# Designing a minibinder against CLIP-associating protein 1-like

The target is CLIP-associating protein 1-like, from Neognathae.

Target sequence: MEPAGMDYFCDQVQQKDVGRRMQVGQELLEYLSDPARSSDLEQDQQRLDKVIDELTGWVNSSNFKVALLGLDVLGAFVDRLSGRFKPYIGTVLLPLIDRMGDAKDQVREQAQNLILKLMDEAAPPM

Starting binder sequence: MSLREVFEETADKSLNYLKEEKGIDVDEEEIKEKLAKKFEYLIELLEENKDRYSEERLKDFLRKLTVKAIAQHYGVENPEEILKVVRQ

The predicted pose of the binder on its target:
């Protein structure tokens, strides 16, 4: 029995069912919190690119719970990858700025937090 | 006012408020330099996307983000108190 890895997550983030997305997002949070568990993350650039693209699509979801989870999981990727997240900042940042105008306070707040986290990764420590 | 000028004005007002009203010991020149570097890419991106949002909305986004960054740096829990001063 092998634990879930990037093969699994790359396939599963493409699921459009809200309940499934909520489950996959939670699994990703757990996976990313443990560098030993998530060591295969750094070995498969194509799957990493695809997962981040799909999660960016979650941020644009009309379902605010999916959008919030997408923000959470992207934040966890930023924490896990640190400087290696830099190539994705340009594509992720515009959807985040769009969410600063979201009708839900919680979505606006989390978008602001993630934007600042991205800027921390792009700049020297304050 | 340009977006960069909005950022600089917001930072100046925020840091002055923290010094005068909260008594925080602020190294103003050091923190302004660090924030300017941190925000450089964001400001450029917003400038390139002026057709997506009104000018006033872009300025307000930038004010909110600048205030929030300063509040987080100094451990201020209520960034809204700073934002009220900045929007004056």

All structures here, and every rise, fall or lack of change in binding, are computed rather than measured.

## What comes of swapping the binder's leucine 42 to arginine?

Computed binding goes down sharply. Leu42 only grazes target Ile97 and Met119, and with arginine no reliable pose emerges. A long, charged side chain probably fits poorly beside these hydrophobic residues. The starting binder remains the working design.

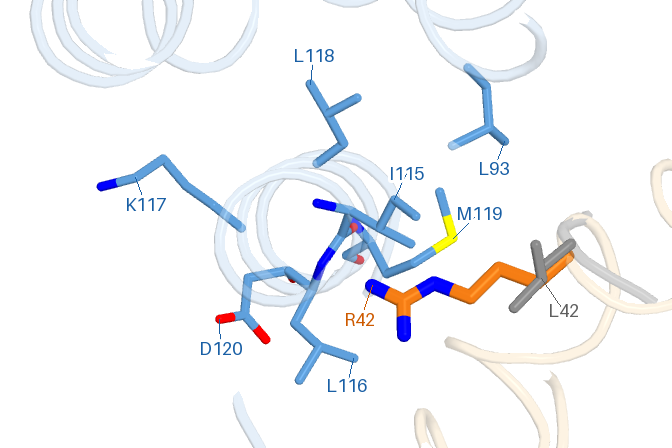
Leucine 42 to arginine near target Leu93, Ile115 and Met119, with the old side chain gray, the new one orange and target residues blue. Here and below, any dashes link polar atoms that lie close in one sampled model; only those that persist from model to model count as bonds in the text.

## How about lysine 38 to histidine, leucine 45 to isoleucine and leucine 65 to isoleucine?

Computed binding goes down. His38 hydrogen-bonds to target Asp120, but the lysine's salt bridge and contact with Met119 are gone. Ile45 loses target Leu94, while Ile65 loses Met100 and Leu116. Isoleucine branches closer to the backbone and may reach less well, though no single swap can be blamed. None is kept.

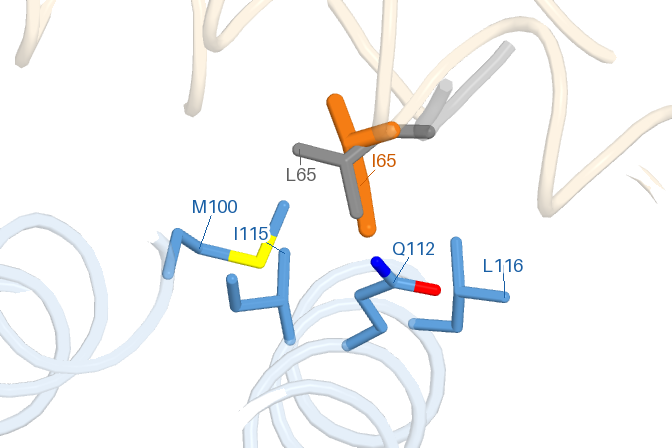
Leucine 65 to isoleucine, with target Met100, Gln112, Ile115 and Leu116.

## What does arginine 57 to lysine do?

Computed binding stays about level. Arg57 only brushes target Gly101, and lysine makes no lasting contact, so there seems little to lose here. The working design keeps arginine.

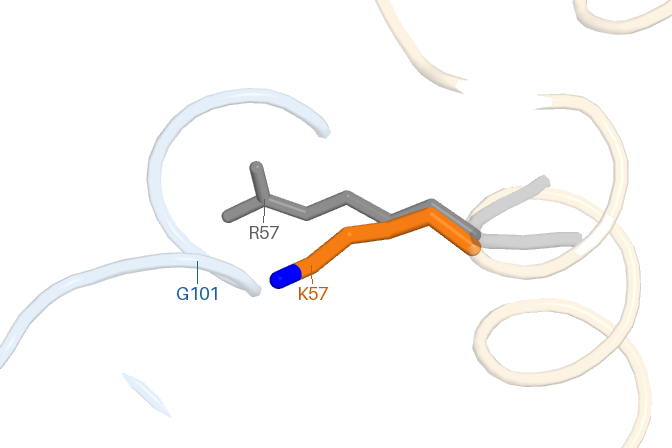
Arginine 57 to lysine, with target Gly101.

## And asparagine 49 to phenylalanine?

This step sends computed binding down. Asn49 rests on target Leu94, and the ring reaches Leu93 and Ile97 as well. Elsewhere, binder Tyr41 shifts its packing and Arg52 loses its salt bridge with target Asp98. These changes may offset the added packing, but the contacts do not settle the cause. Asn49 stays.

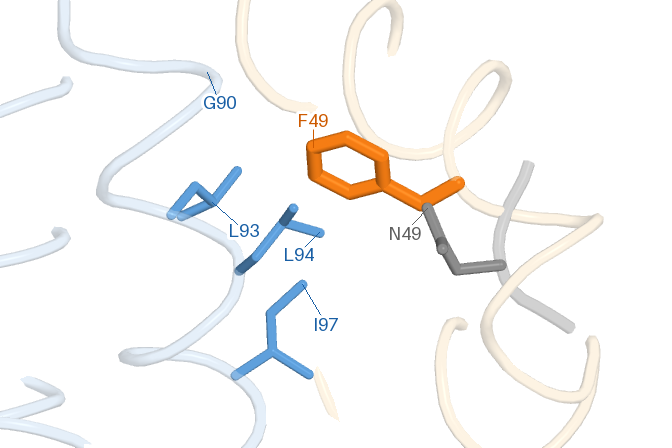
Asparagine 49 to phenylalanine, with target Leu93, Leu94 and Ile97.

## What follows from lysine 37 to glutamate, leucine 45 to arginine and leucine 65 to tyrosine?

Computed binding goes far down, with no dependable pose, and all three are dropped. Lys37 hardly meets the target, whereas Leu45 lies on target Leu93 and Leu94, and Leu65 nestles among Met100, Gln112, Ile115 and Leu116. Charge at 45 or bulk at 65 could disrupt these largely hydrophobic patches.

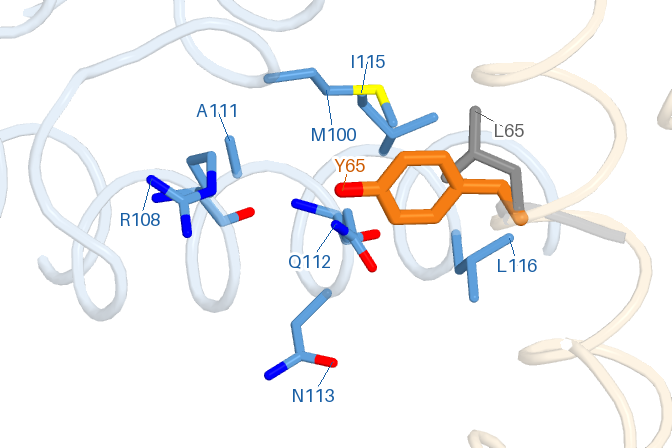
Leucine 65 to tyrosine, with target Met100, Gln112, Ile115 and Leu116.

## How does lysine 38 to tyrosine fare?

Computed binding goes down steeply. Tyrosine hydrogen-bonds to target Asp120 and leans against it, but gives up the salt bridge and the packing on Met119. In this setting the ring apparently cannot make up for them, and the working design keeps lysine.

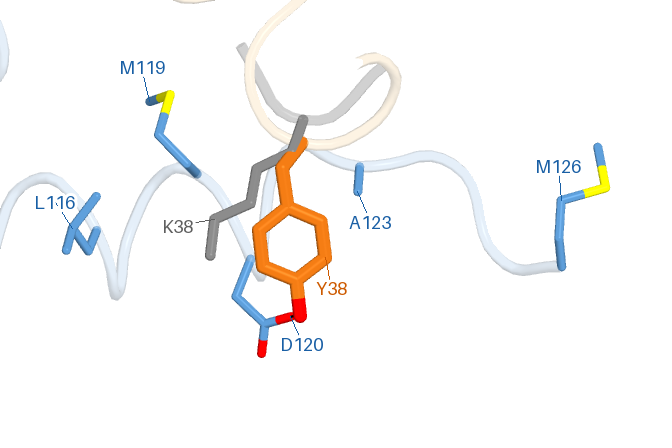
Lysine 38 to tyrosine, with target Met119, Asp120 and Met126.

## What about phenylalanine 61 to tyrosine?

Computed binding goes up. The ring, on the binder's third helix, still lies against target Ile97 and Met100, and the new hydroxyl hydrogen-bonds to the backbone of Gly101. Adding a polar anchor while retaining that packing likely explains the gain. Tyr61 joins the working design.

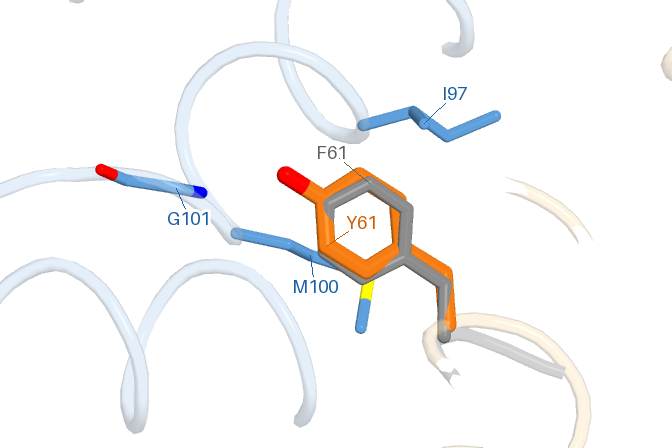
Phenylalanine 61 to tyrosine, with target Ile97, Met100 and Gly101.

## What happens with tyrosine 53 to lysine, tyrosine 61 to phenylalanine and alanine 69 to arginine?

Computed binding goes down a long way, and no trustworthy pose remains. The swaps remove a loop ring that touches target Ile97 and bonds to Asp98, delete the hydroxyl that reaches Gly101, and replace a small residue against Leu116 with a large, charged one. Since the starting binder docks with Phe61, the other two are likelier causes. The working design is unchanged.

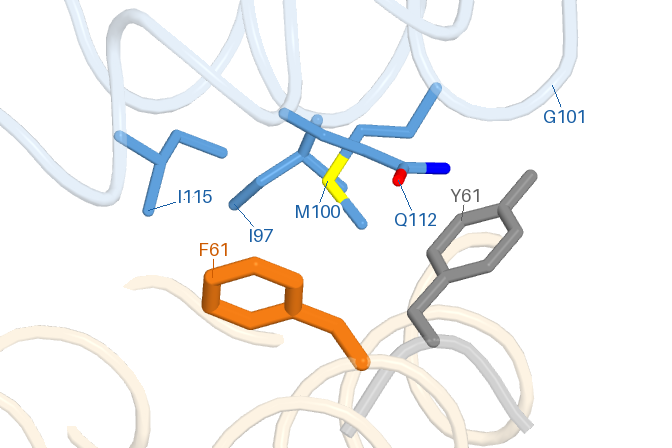
Tyrosine 61 to phenylalanine, with target Ile97, Met100 and Gly101.

## What is the effect of lysine 68 to alanine?

There is little change in computed binding. Alanine still touches target Gln112 but loses the salt bridge with Glu109 and the packing on Leu116. Those contacts seem dispensable in this design, though Lys68 is retained.

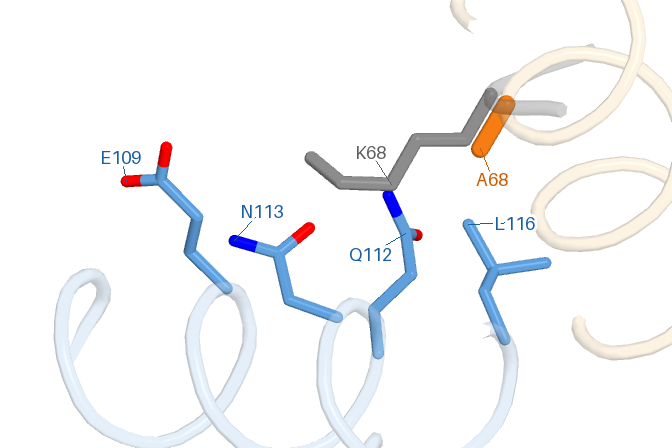
Lysine 68 to alanine, with target Glu109, Gln112 and Leu116.

## And lysine 68 to isoleucine?

Computed binding holds roughly steady. Isoleucine covers target Gln112 and Leu116 as the lysine's hydrocarbon stem does, without the salt bridge. Binder Lys64 gains a hydrogen bond to Gln112 but sits near the similarly charged Arg108. The swap is not adopted.

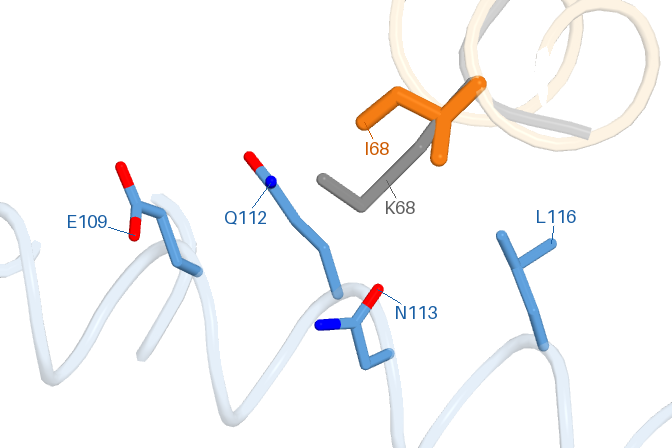
Lysine 68 to isoleucine, with target Glu109, Gln112 and Leu116.

## What comes of tyrosine 41 to phenylalanine, leucine 42 to tyrosine and leucine 65 to proline?

Computed binding goes down heavily, leaving no credible pose, and the swaps are discarded. Tyr41 normally meets target Ile89 and Leu93, Leu42 meets Met119, and Leu65 fills the patch from Met100 to Leu116. Proline tends to break helices, making it a natural suspect, but this step does not isolate it.

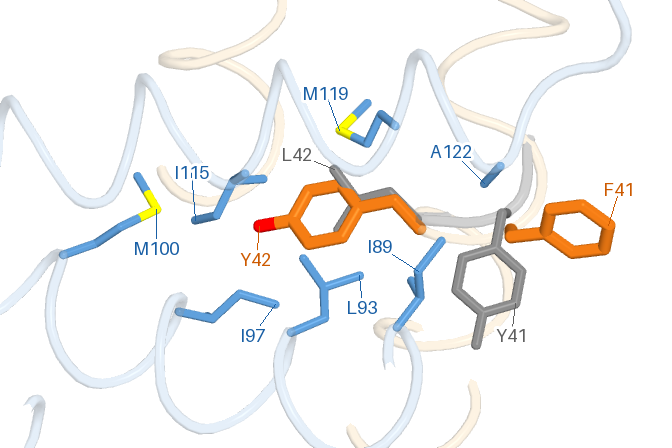
Tyrosine 41 to phenylalanine and leucine 42 to tyrosine, with target Ile89, Leu93 and Met119.

## How about lysine 38 to tyrosine, leucine 45 to phenylalanine and tyrosine 53 to phenylalanine?

Computed binding goes up, and all three enter the working design. Phe45 extends from target Leu93 and Leu94 to Gly90 and Ile97. Phe53 trades its hydrogen bond to Asp98 for packing across Leu94, Ile97 and Asp98. Tyr38 lacks the salt bridge, but hydrogen-bonds to Asp120 and the Leu116 backbone while touching Met119 and Met126.

Broader hydrophobic coverage plausibly helps, though the credit cannot be divided. Tyr38 alone lowered computed binding in the starting binder, so its value appears to depend on the surrounding residues.

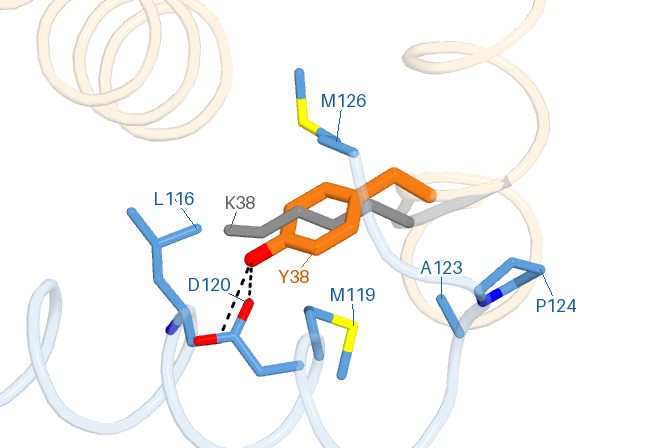
Lysine 38 to tyrosine, with target Leu116, Met119, Asp120 and Met126.

## What does tyrosine 61 to lysine do?

This step takes computed binding far down, and no convincing pose is found. The ring spans target Ile97, Met100 and Gly101, and a flexible, charged chain probably cannot replace it on that mostly nonpolar surface. Tyr61 stays.

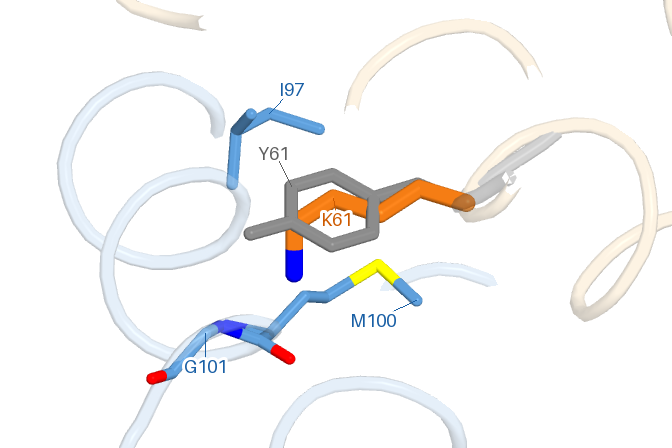
Tyrosine 61 to lysine, with target Ile97, Met100 and Gly101.

## How does lysine 68 to isoleucine fare in the present working design?

Computed binding goes down sharply, although the same swap was neutral earlier. Lys68 now hydrogen-bonds to target Asn113, besides pairing with Glu109 and touching Gln112 and Leu116. The variant docks differently, with Ile68 against target Ile89. This design may rely more on the lysine to hold its pose, and Lys68 is kept.

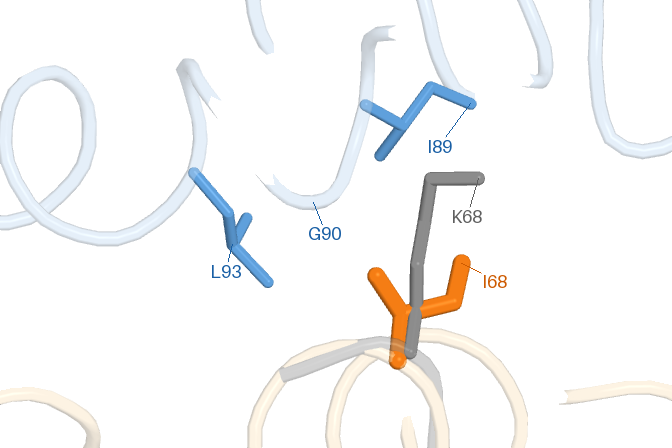
Lysine 68 to isoleucine, with target Ile89, Gly90 and Leu93.

## What follows from asparagine 49 to threonine, alanine 69 to asparagine and glutamine 72 to leucine?

Computed binding goes down greatly, and the binder settles in another pose. Position 49 leaves target Leu94 and only skims Leu93. Position 69 leaves Leu116 to bond with the Met100 backbone, and 72 moves from the fringe of Asn113 and Leu116 to Ala103 and Arg108. A larger, polar residue at 69 may dislodge the helix, though the swaps are not separated. None carries forward.

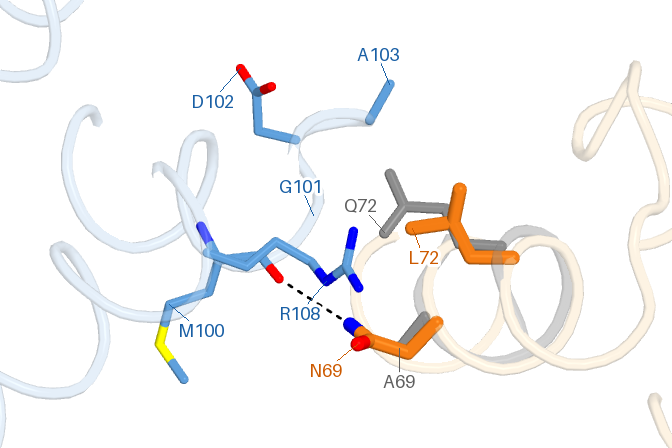
Glutamine 72 to leucine and alanine 69 to asparagine, with target Met100, Ala103 and Arg108.

## What happens with lysine 34 to isoleucine, phenylalanine 45 to tryptophan and leucine 58 to threonine?

Computed binding goes down steeply, with no reliable pose, so these swaps are left out. Lys34 lies on target Met126, Phe45 fits against Gly90, Leu93, Leu94 and Ile97, and Leu58 scarcely reaches Ile97. Tryptophan may be too bulky, or threonine may weaken the binder's own core, but the cause is unresolved.

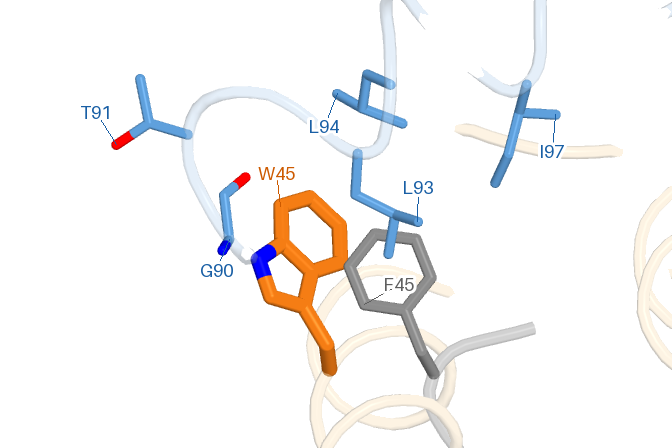
Phenylalanine 45 to tryptophan, with target Gly90, Leu93, Leu94 and Ile97.

## Which design comes out best?

The best combines phenylalanine 61 to tyrosine with lysine 38 to tyrosine, leucine 45 to phenylalanine and tyrosine 53 to phenylalanine. Its computed binding is far above the starting binder's, and its interface is confidently predicted.

Final binder sequence: MSLREVFEETADKSLNYLKEEKGIDVDEEEIKEKLAKYFEYLIEFLEENKDRFSEERLKDYLRKLTVKAIAQHYGVENPEEILKVVRQ

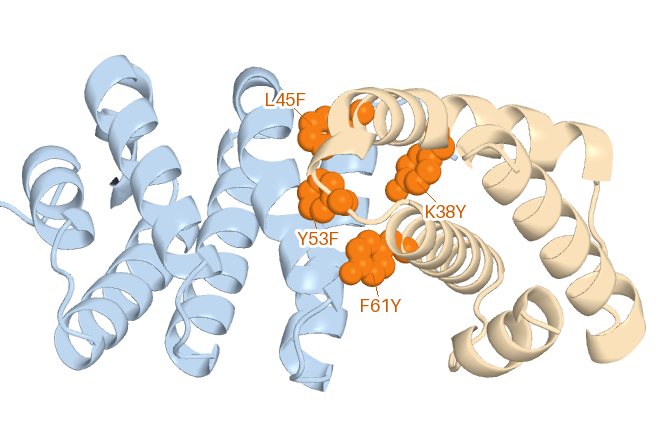
The final complex, with the target pale blue, the binder pale orange and side chains that differ from the start as orange spheres.

## What does this target want from a binder?

The predictions favor aromatic cover over the target's hydrophobic stretch from Ile89 to Met100, supplied by binder Tyr41, Phe45, Phe53 and Tyr61. Leu65 and the small Ala69 sit against target Leu116. Polar anchors border this packing: Tyr61 reaches the Gly101 backbone, Lys68 reaches Glu109 and Asn113, and Tyr38, favored only in combination, reaches Asp120.

The predictions argue against charge at binder positions 42 and 61 and against phenylalanine at 49. Less certainly, since these swaps came in groups, they disfavor charge at 45 or 53, tryptophan at 45, enlarging Ala69 and replacing Leu65. Positions 38 and 68 show that a swap needs judging afresh whenever the rest of the interface changes.